A binder for this site has to cover exposed leucine, isoleucine and valine side chains while coping with the mostly acidic residues around them. The target is an acyl carrier protein from Actinomycetes, and the starting design is a helical minibinder of 94 residues. Nothing here is measured in a laboratory: the structures are computed, and each effect is judged from the predicted interface.

Target sequence: MTASPVSRTELRELIADVLDIETASLTDEVRFVEDLHVDSLIALELAVTLERRYQIKVEEAEVVGLHKLPDVYHLLDTKLASA

Starting binder: SKREEEALIQQIKDLFVFLDRRLRKKEAEPGITEATRQEALRLRNQLVQAYAEFRQIVADAAARGESSIGLLEAFTSSPKFVNLVKDILNLVNQ

Predicted complex (target, then binder):
Amino acid sequence: MTASPVSRTELRELIADVLDIETASLTDEVRFVEDLHVDSLIALELAVTLERRYQIKVEEAEVVGLHKLPDVYHLLDTKLASA
Amino acid sequence: SKREEEALIQQIKDLFVFLDRRLRKKEAEPGITEATRQEALRLRNQLVQAYAEFRQIVADAAARGESSIGLLEAFTSSPKFVNLVKDILNLVNQ
């Protein structure tokens, strides 16, 4: 099996910074809206941050589907595979 | 053109991210008075509403097959939006 080009440790740290939370608090089970109260502006910052860091384009419809950390990882995996 | 529209949309998104981060930092500032914290929260709510308006402009234009440039320029130059940006900058720079 080949390793993903996206470091899960790095991604967790990046998202935790956007959300202004401790990295350890951001587990795979924590939900952005329900648990962390992410709103539209924080979601916008997350999208802009991911686009800049990974040199990808993130559509608004794709942001709506990001409910937890694994969703972000899967989005990135898909985007970078098609590059 | 389509490239001009995409660039404008990105510039406006960057502005929203910038203003929101400055407000969140101000809200969490050590030693902030309760009055200032409540004002930061009030302005952030207005910023959320402005972002919803921005999104609606883009979505409506796309649904009509039209460019959003003209309406976005009107939005960003409107007294309502300009005063909001000014109020935010005055608060976060005090």
């Amino acid at each position: 099996m080949t390793a993903s080009p996206v470091s899960r440790t790095e991604l967790r740290e990046l998202i935790a910074d956007v959300l202004d939370i401790e990295t350890a608090s951001l587990t795979d089970e924590v939900r952005f809206v329900e648990d962390l109260h992410v709103d539209s502006l924080i979601a916008l910052e997350l999208a802009v941050t991911l686009e800049r860091r990974y040199q990808i384009k993130v559509e608004e419809a794709e942001v709506v589907g990001l409910h937890k950390l694994p969703d972000v990882y899967h989005l990135l995996d898909t985007k970078l595979a098609s590059a | 053109s389509k490239r001009e529209e995409e660039a404008l949309i990105q510039q406006i998104k960057d502005l929203f991210v910038f203003l929101d981060r400055r407000l969140r930092k101000k809200e969490a500032e050590p030693g902030i008075t309760e009055a200032t914290r409540q004002e930061a929260l009030r302005l952030r709510n207005q910023l959320v509403q402005a972002y919803a308006e921005f999104r609606q402009i883009v979505a409506d234009a796309a649904a009509r097959g039209e460019s959003s440039i003209g309406l976005l320029e009107a939005f960003t130059s409107s007294p309502k939006f300009v005063n909001l940006v000014k109020d935010i900058l005055n608060l976060v720079n005090q």

At the start, binder Phe16, Asp20, Leu47, Val48 and Tyr51 surround target Leu41, while binder Lys13, Val17 and Tyr51 lie against target Leu44. Salt bridges join binder Arg21 and Arg24 to target Glu45, binder Arg44 to target Asp39, and binder Arg55 to target Glu60.

In the first round, introducing Glu6Ile into the binder keeps its predicted affinity about the same. Neither side chain makes a lasting target contact from this position in helix 1, which probably explains the indifference. The starting sequence remains the working design.

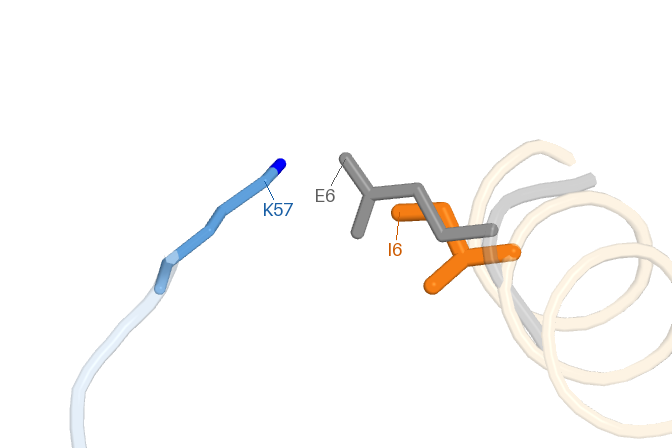
Glu6Ile is shown with target Lys57, with the old side chain in gray, the new one in orange and the target residue in blue. Dashes in these pictures mark polar contacts in a single prediction; the discussion ignores those that don't recur across predictions.

With Val48Leu in helix 2, the binder is predicted to bind the target more readily. Valine touches target Leu41, and the longer leucine also reaches target Asp39, plausibly filling out the edge of the patch. Binder Arg21 also gains a hydrogen bond to the backbone of target Asp17. The change enters the working design.

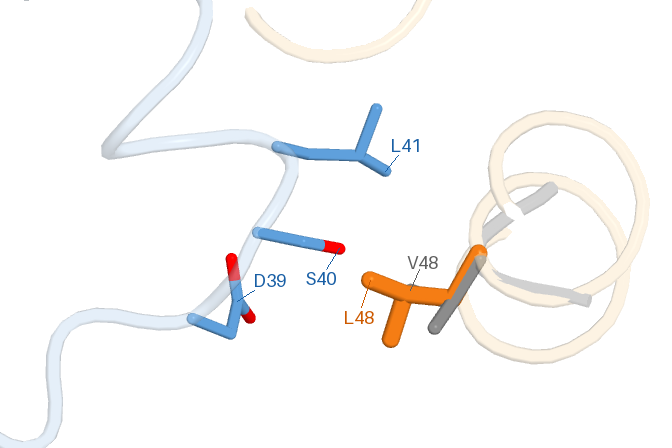
Val48Leu is shown with target Asp39, Ser40 and Leu41.

What Gln10Lys and Tyr51Gln do together is sharply reduce predicted binding. Binder Gln10, in helix 1, only grazes target Val48 and Glu51, whereas binder Tyr51, in helix 2, covers target Ser40, Leu41 and Leu44. Losing that ring seems the likelier cause, but the variant cannot be placed reliably on the target. Neither change is kept.

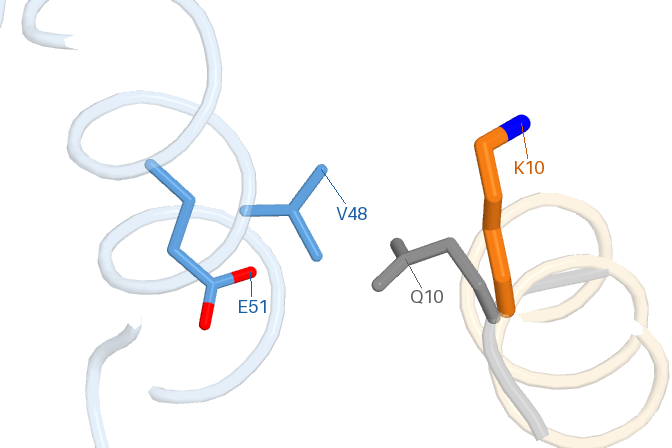
Gln10Lys is overlaid on the earlier pose beside target Val48 and Glu51.

Introducing Thr76Ile and Leu91Val raises the binder's predicted affinity. These positions, in helices 3 and 4, have no steady contact with the target before or after, so the contacts do not explain the gain. Both changes join the working design, their separate contributions unknown.

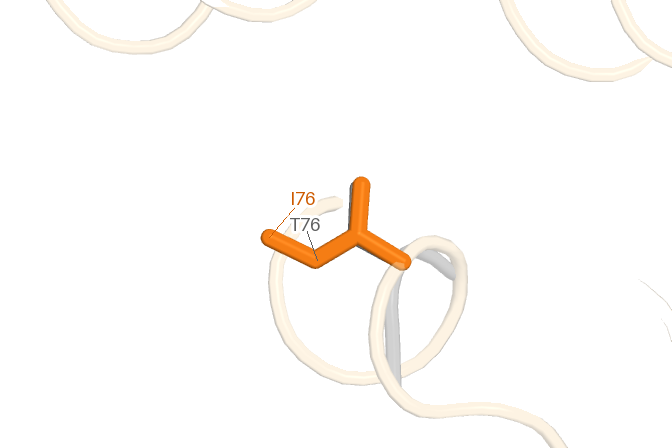
Thr76Ile is shown with no target residue near enough to draw.

Carrying Arg21His and Leu47Tyr, the binder is expected to bind far less readily. In helix 1, Arg21 forms salt bridges with target Asp17 and Glu45 besides its backbone hydrogen bond; the shorter, mostly neutral histidine offers only a hydrogen bond to Glu45. In helix 2, tyrosine touches target Leu41 as leucine does. Lost charge, added bulk or both could be responsible, and the pair is dropped.

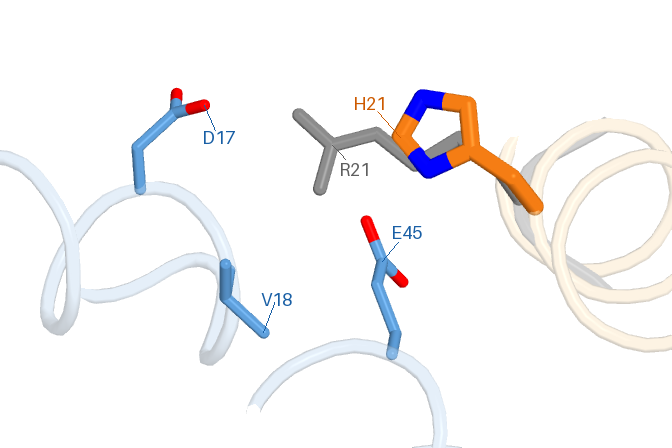
Arg21His is shown with target Asp17, Val18 and Glu45.

The effect of Lys13Tyr with Arg44Glu is a large fall in modelled binding. In the working design, Lys13 of helix 1 rests on target Leu44, and Arg44 of helix 2 pairs with target Asp39. The variant has no dependable placement, though glutamate would presumably repel that aspartate. The working design stands.

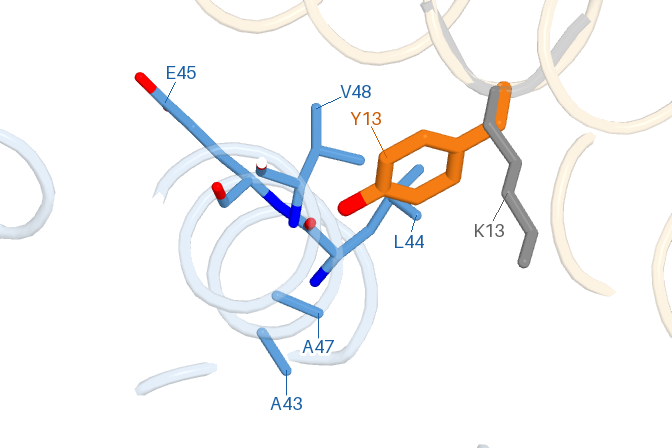
Lys13Tyr is overlaid on the earlier pose near target Leu44, Glu45 and Val48.

Introducing Lys13Phe and Leu47Lys greatly lowers predicted affinity. The original residues touch target Leu44 and Leu41 respectively, and the new contacts are too uncertain to read. Burying a lysine's charge against Leu41 may be costly, as may replacing a flexible, positive side chain with a rigid ring. Both are discarded.

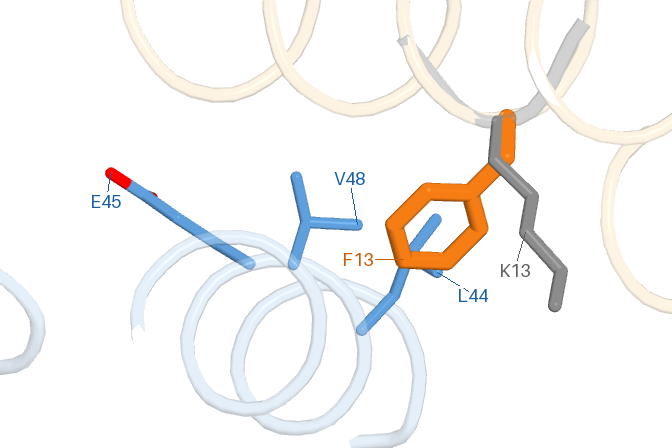
Lys13Phe is overlaid on the earlier pose with target Leu44, Glu45 and Val48.

Given Asp14His and Leu48Phe, the binder is predicted to bind much less readily. In helix 1, Asp14 forms a salt bridge with target Arg52; histidine trades it for a hydrogen bond and packing against target Arg52 and Val48. Where binder Leu48 sits against target Asp39 and Leu41, phenylalanine only brushes those residues and Ser40. A weaker charge pairing or an ill-fitting ring could explain the loss, and neither change stays.

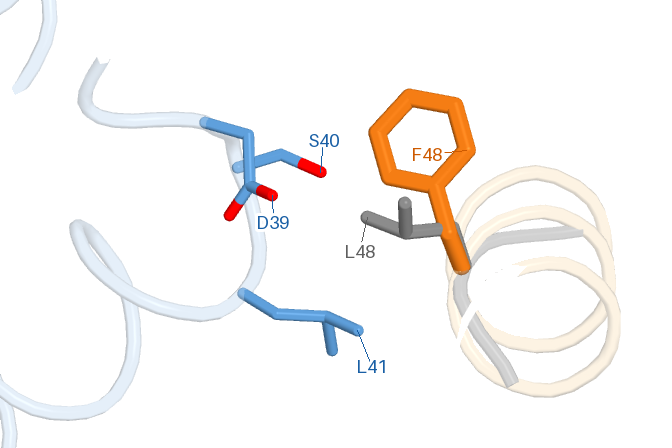
Leu48Phe is shown with target Asp39, Ser40 and Leu41.

What Arg24Glu and Arg44Asn do is cut predicted binding severely. Binder Arg24, in helix 1, pairs with target Glu45, leans on target Ile42 and hydrogen-bonds to the backbone of target Val18. The changes reverse that charge and remove the one facing target Asp39, probably undoing attraction on both sides of the hydrophobic patch. No trustworthy complex emerges, and the pair is set aside.

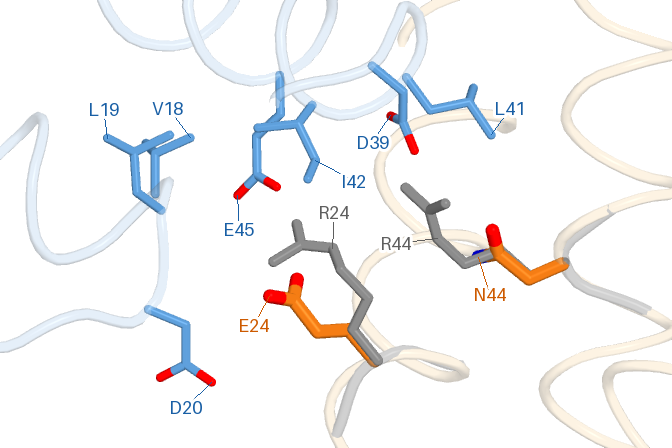
Arg24Glu and Arg44Asn are overlaid on the earlier pose near target Val18, Asp39, Ile42 and Glu45.

In the next round, introducing Lys13Ile and Tyr51Leu lowers computed affinity steeply. Isoleucine still meets target Leu44, leucine still meets target Ser40, Leu41 and Leu44, and binder Arg44 adds packing against Leu41. The contacts therefore leave the loss unexplained, although the lysine's charge or the tyrosine's polar ring may matter. The working design is unchanged.

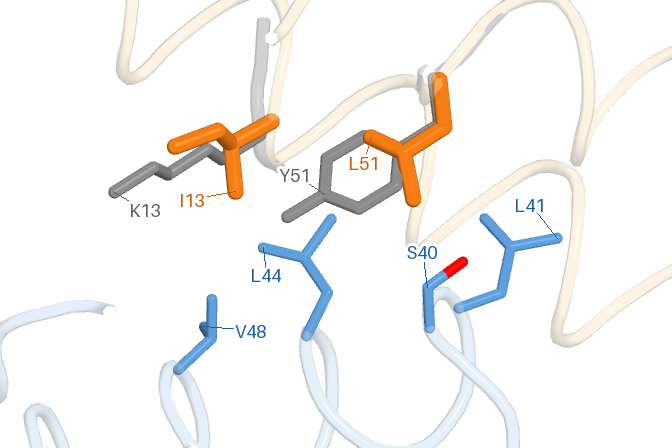
Tyr51Leu and Lys13Ile are shown with target Ser40, Leu41, Leu44 and Val48.

With Arg21Asp and Tyr51Gly, the binder is expected to engage the target far less readily. Aspartate puts a negative charge where arginine pairs with target Asp17 and Glu45. Glycine removes the side chain covering target Ser40, Leu41 and Leu44, and may loosen helix 2. The variant's placement is uncertain, so these causes are inferred, and both changes are left behind.

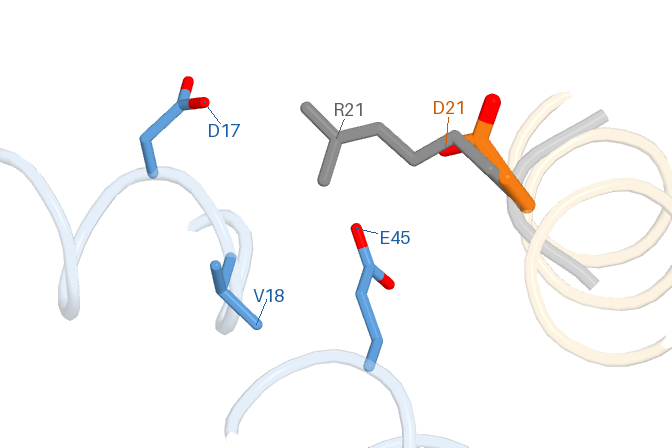
Arg21Asp is shown with target Asp17, Val18 and Glu45.

Together, Lys13Glu and Arg21Glu strongly reduce predicted binding. Positive side chains, one beside target Leu44 and the other paired with target Asp17 and Glu45, both become negative. Repulsion from the acidic surface is a likely reason that no convincing arrangement is found. Neither is retained.

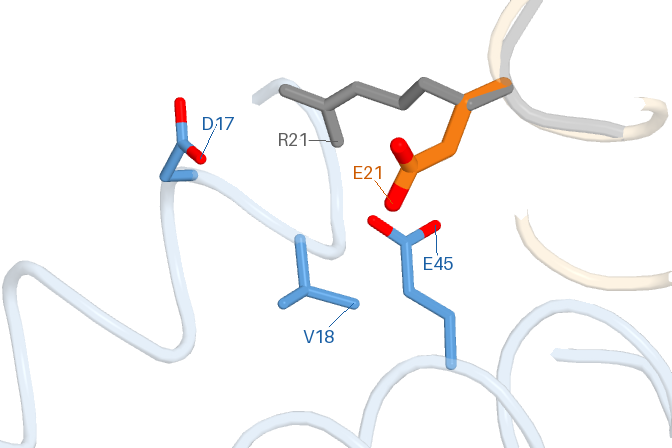
Arg21Glu is overlaid on the earlier pose with target Asp17, Val18 and Glu45.

Introducing Leu47Ile alone lowers predicted affinity. Both isomers touch target Leu41, but binder Arg24 loses its hydrogen bond to the backbone of target Val18. An unfavorable approach between binder Asp20 and target Glu45 also disappears, evidently without compensating. Branching nearer the backbone may shift how the helices sit, and the working design keeps leucine.

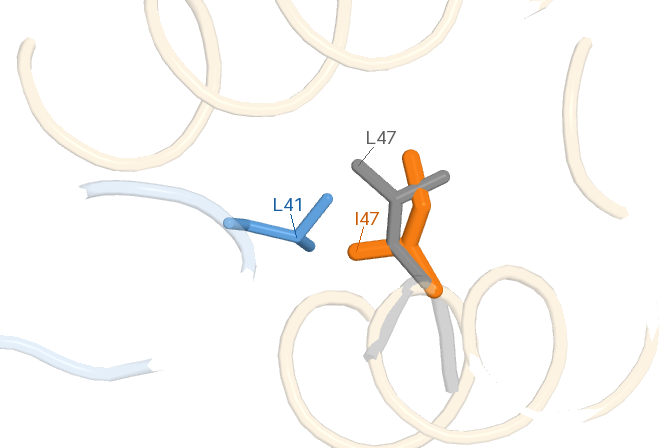
Leu47Ile is shown with target Leu41.

Bearing Tyr51His and Val82Gln, the binder is predicted to bind more readily. Histidine preserves the packing against target Ser40, Leu41 and Leu44 and adds a hydrogen bond to Ser40. Binder position 82, in helix 4, makes no lasting target contact either way. The new bond is a plausible explanation, though this round does not separate the changes. Both are carried forward.

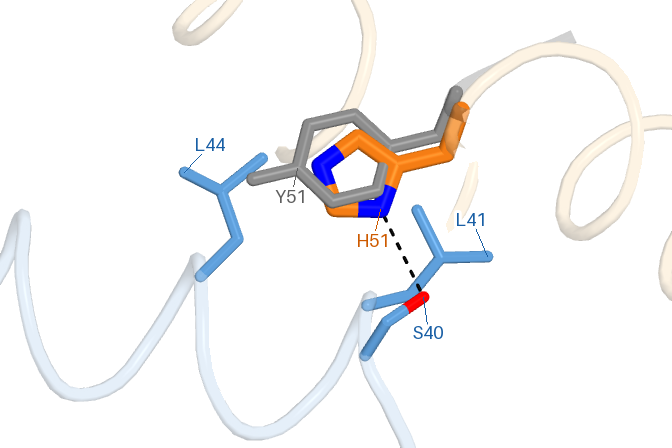
Tyr51His is shown with target Ser40, Leu41 and Leu44.

What Arg21Lys and Arg55Lys do is leave predicted binding essentially as it is. Binder Lys21 keeps the salt bridge to target Glu45 and also lies against it, while Lys55, in helix 2, keeps the bridge to target Glu60. Positive charge appears to be enough at these positions. With no clear gain, the working design retains its arginines.

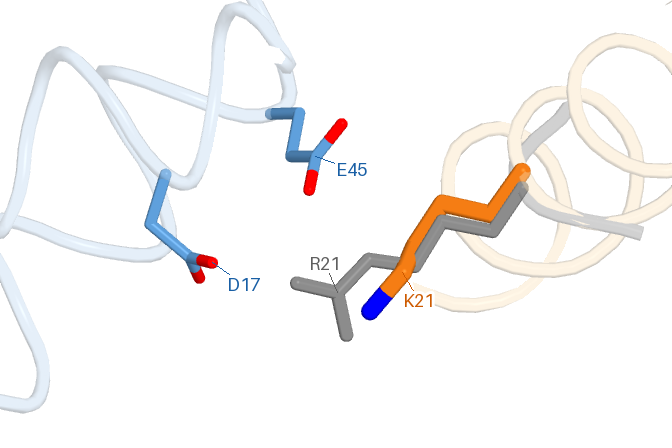
Arg21Lys is shown with target Asp17 and Glu45.

Introducing Arg44Ala greatly lowers the binder's predicted affinity. Alanine cannot form the salt bridge to target Asp39, and the binder no longer settles into a reliable position. Because the change comes alone, it shows that the prediction depends on this arginine, probably through that charge pair. Arginine stays.

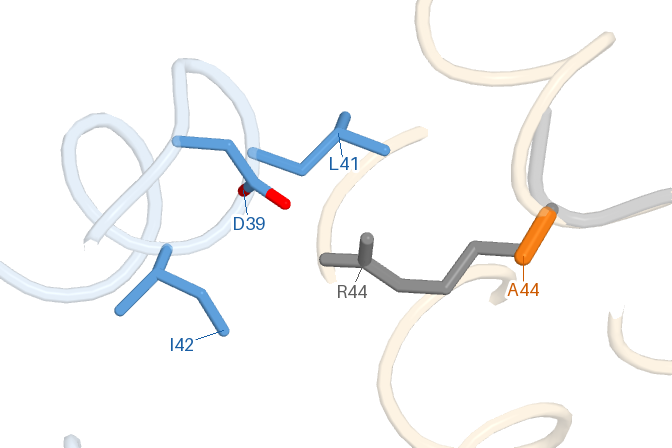
Arg44Ala is overlaid on the earlier pose with target Asp39, Leu41 and Ile42.

With Lys13Met and His51Glu, the binder is modelled as binding much less readily. Methionine removes a positive charge beside target Leu44, and glutamate replaces the ring that bonds to target Ser40 and covers Leu41 and Leu44. The new contacts are uncertain, but a more negative face probably suits this site poorly. Neither change is adopted.

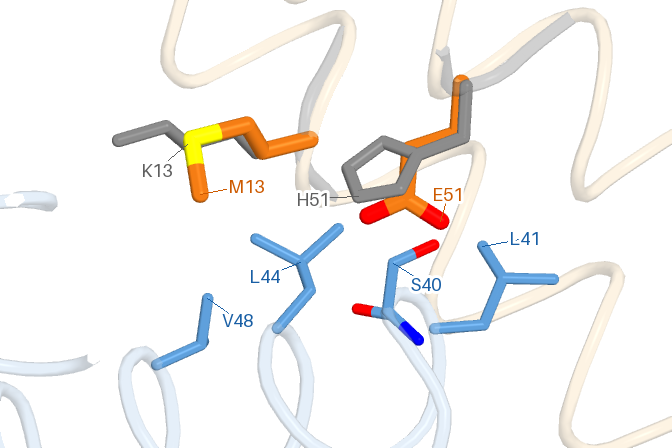
His51Glu and Lys13Met are overlaid on the earlier pose with target Ser40, Leu41, Leu44 and Val48.

The best design overall carries Val48Leu, Tyr51His, Thr76Ile, Val82Gln and Leu91Val. It is predicted to bind far better than the start, with a confidently modelled interface.

Final binder: SKREEEALIQQIKDLFVFLDRRLRKKEAEPGITEATRQEALRLRNQLLQAHAEFRQIVADAAARGESSIGLLEAFISSPKFQNLVKDILNVVNQ

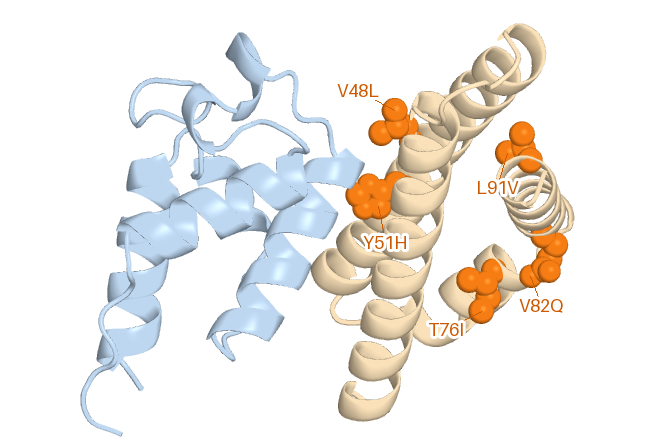
The whole final complex is shown with the target in pale blue, the binder in pale orange and the side chains that differ from the start as orange spheres.

The predictions favor a close-fitting cover over target Leu41 and Leu44, built from binder helices 1 and 2. On the binder, leucine is preferred to isoleucine at 47 and to valine at 48. Position 51 appears to suit a ring with a polar group, with histidine also bonding to target Ser40. Binder Phe16, Val17 and Asp20 contribute packing but are untested. Binder Lys13 is worth keeping, although each of its unsuccessful replacements comes with a second change.

Around that cover, the predictions favor complementary charges: binder Arg44 against target Asp39, which has the most direct support, positive residues at binder 21 and 24 against target Glu45, and another at binder 55 against target Glu60. Lysine serves about as well as arginine at 21 and 55. Binder Asp14 supplies the opposite pairing, with target Arg52. The things to avoid, inferred mostly from paired changes, are new acids facing the site, loss of the ring at binder 51, and charged or bulky aromatic side chains in place of the leucines that meet target Leu41.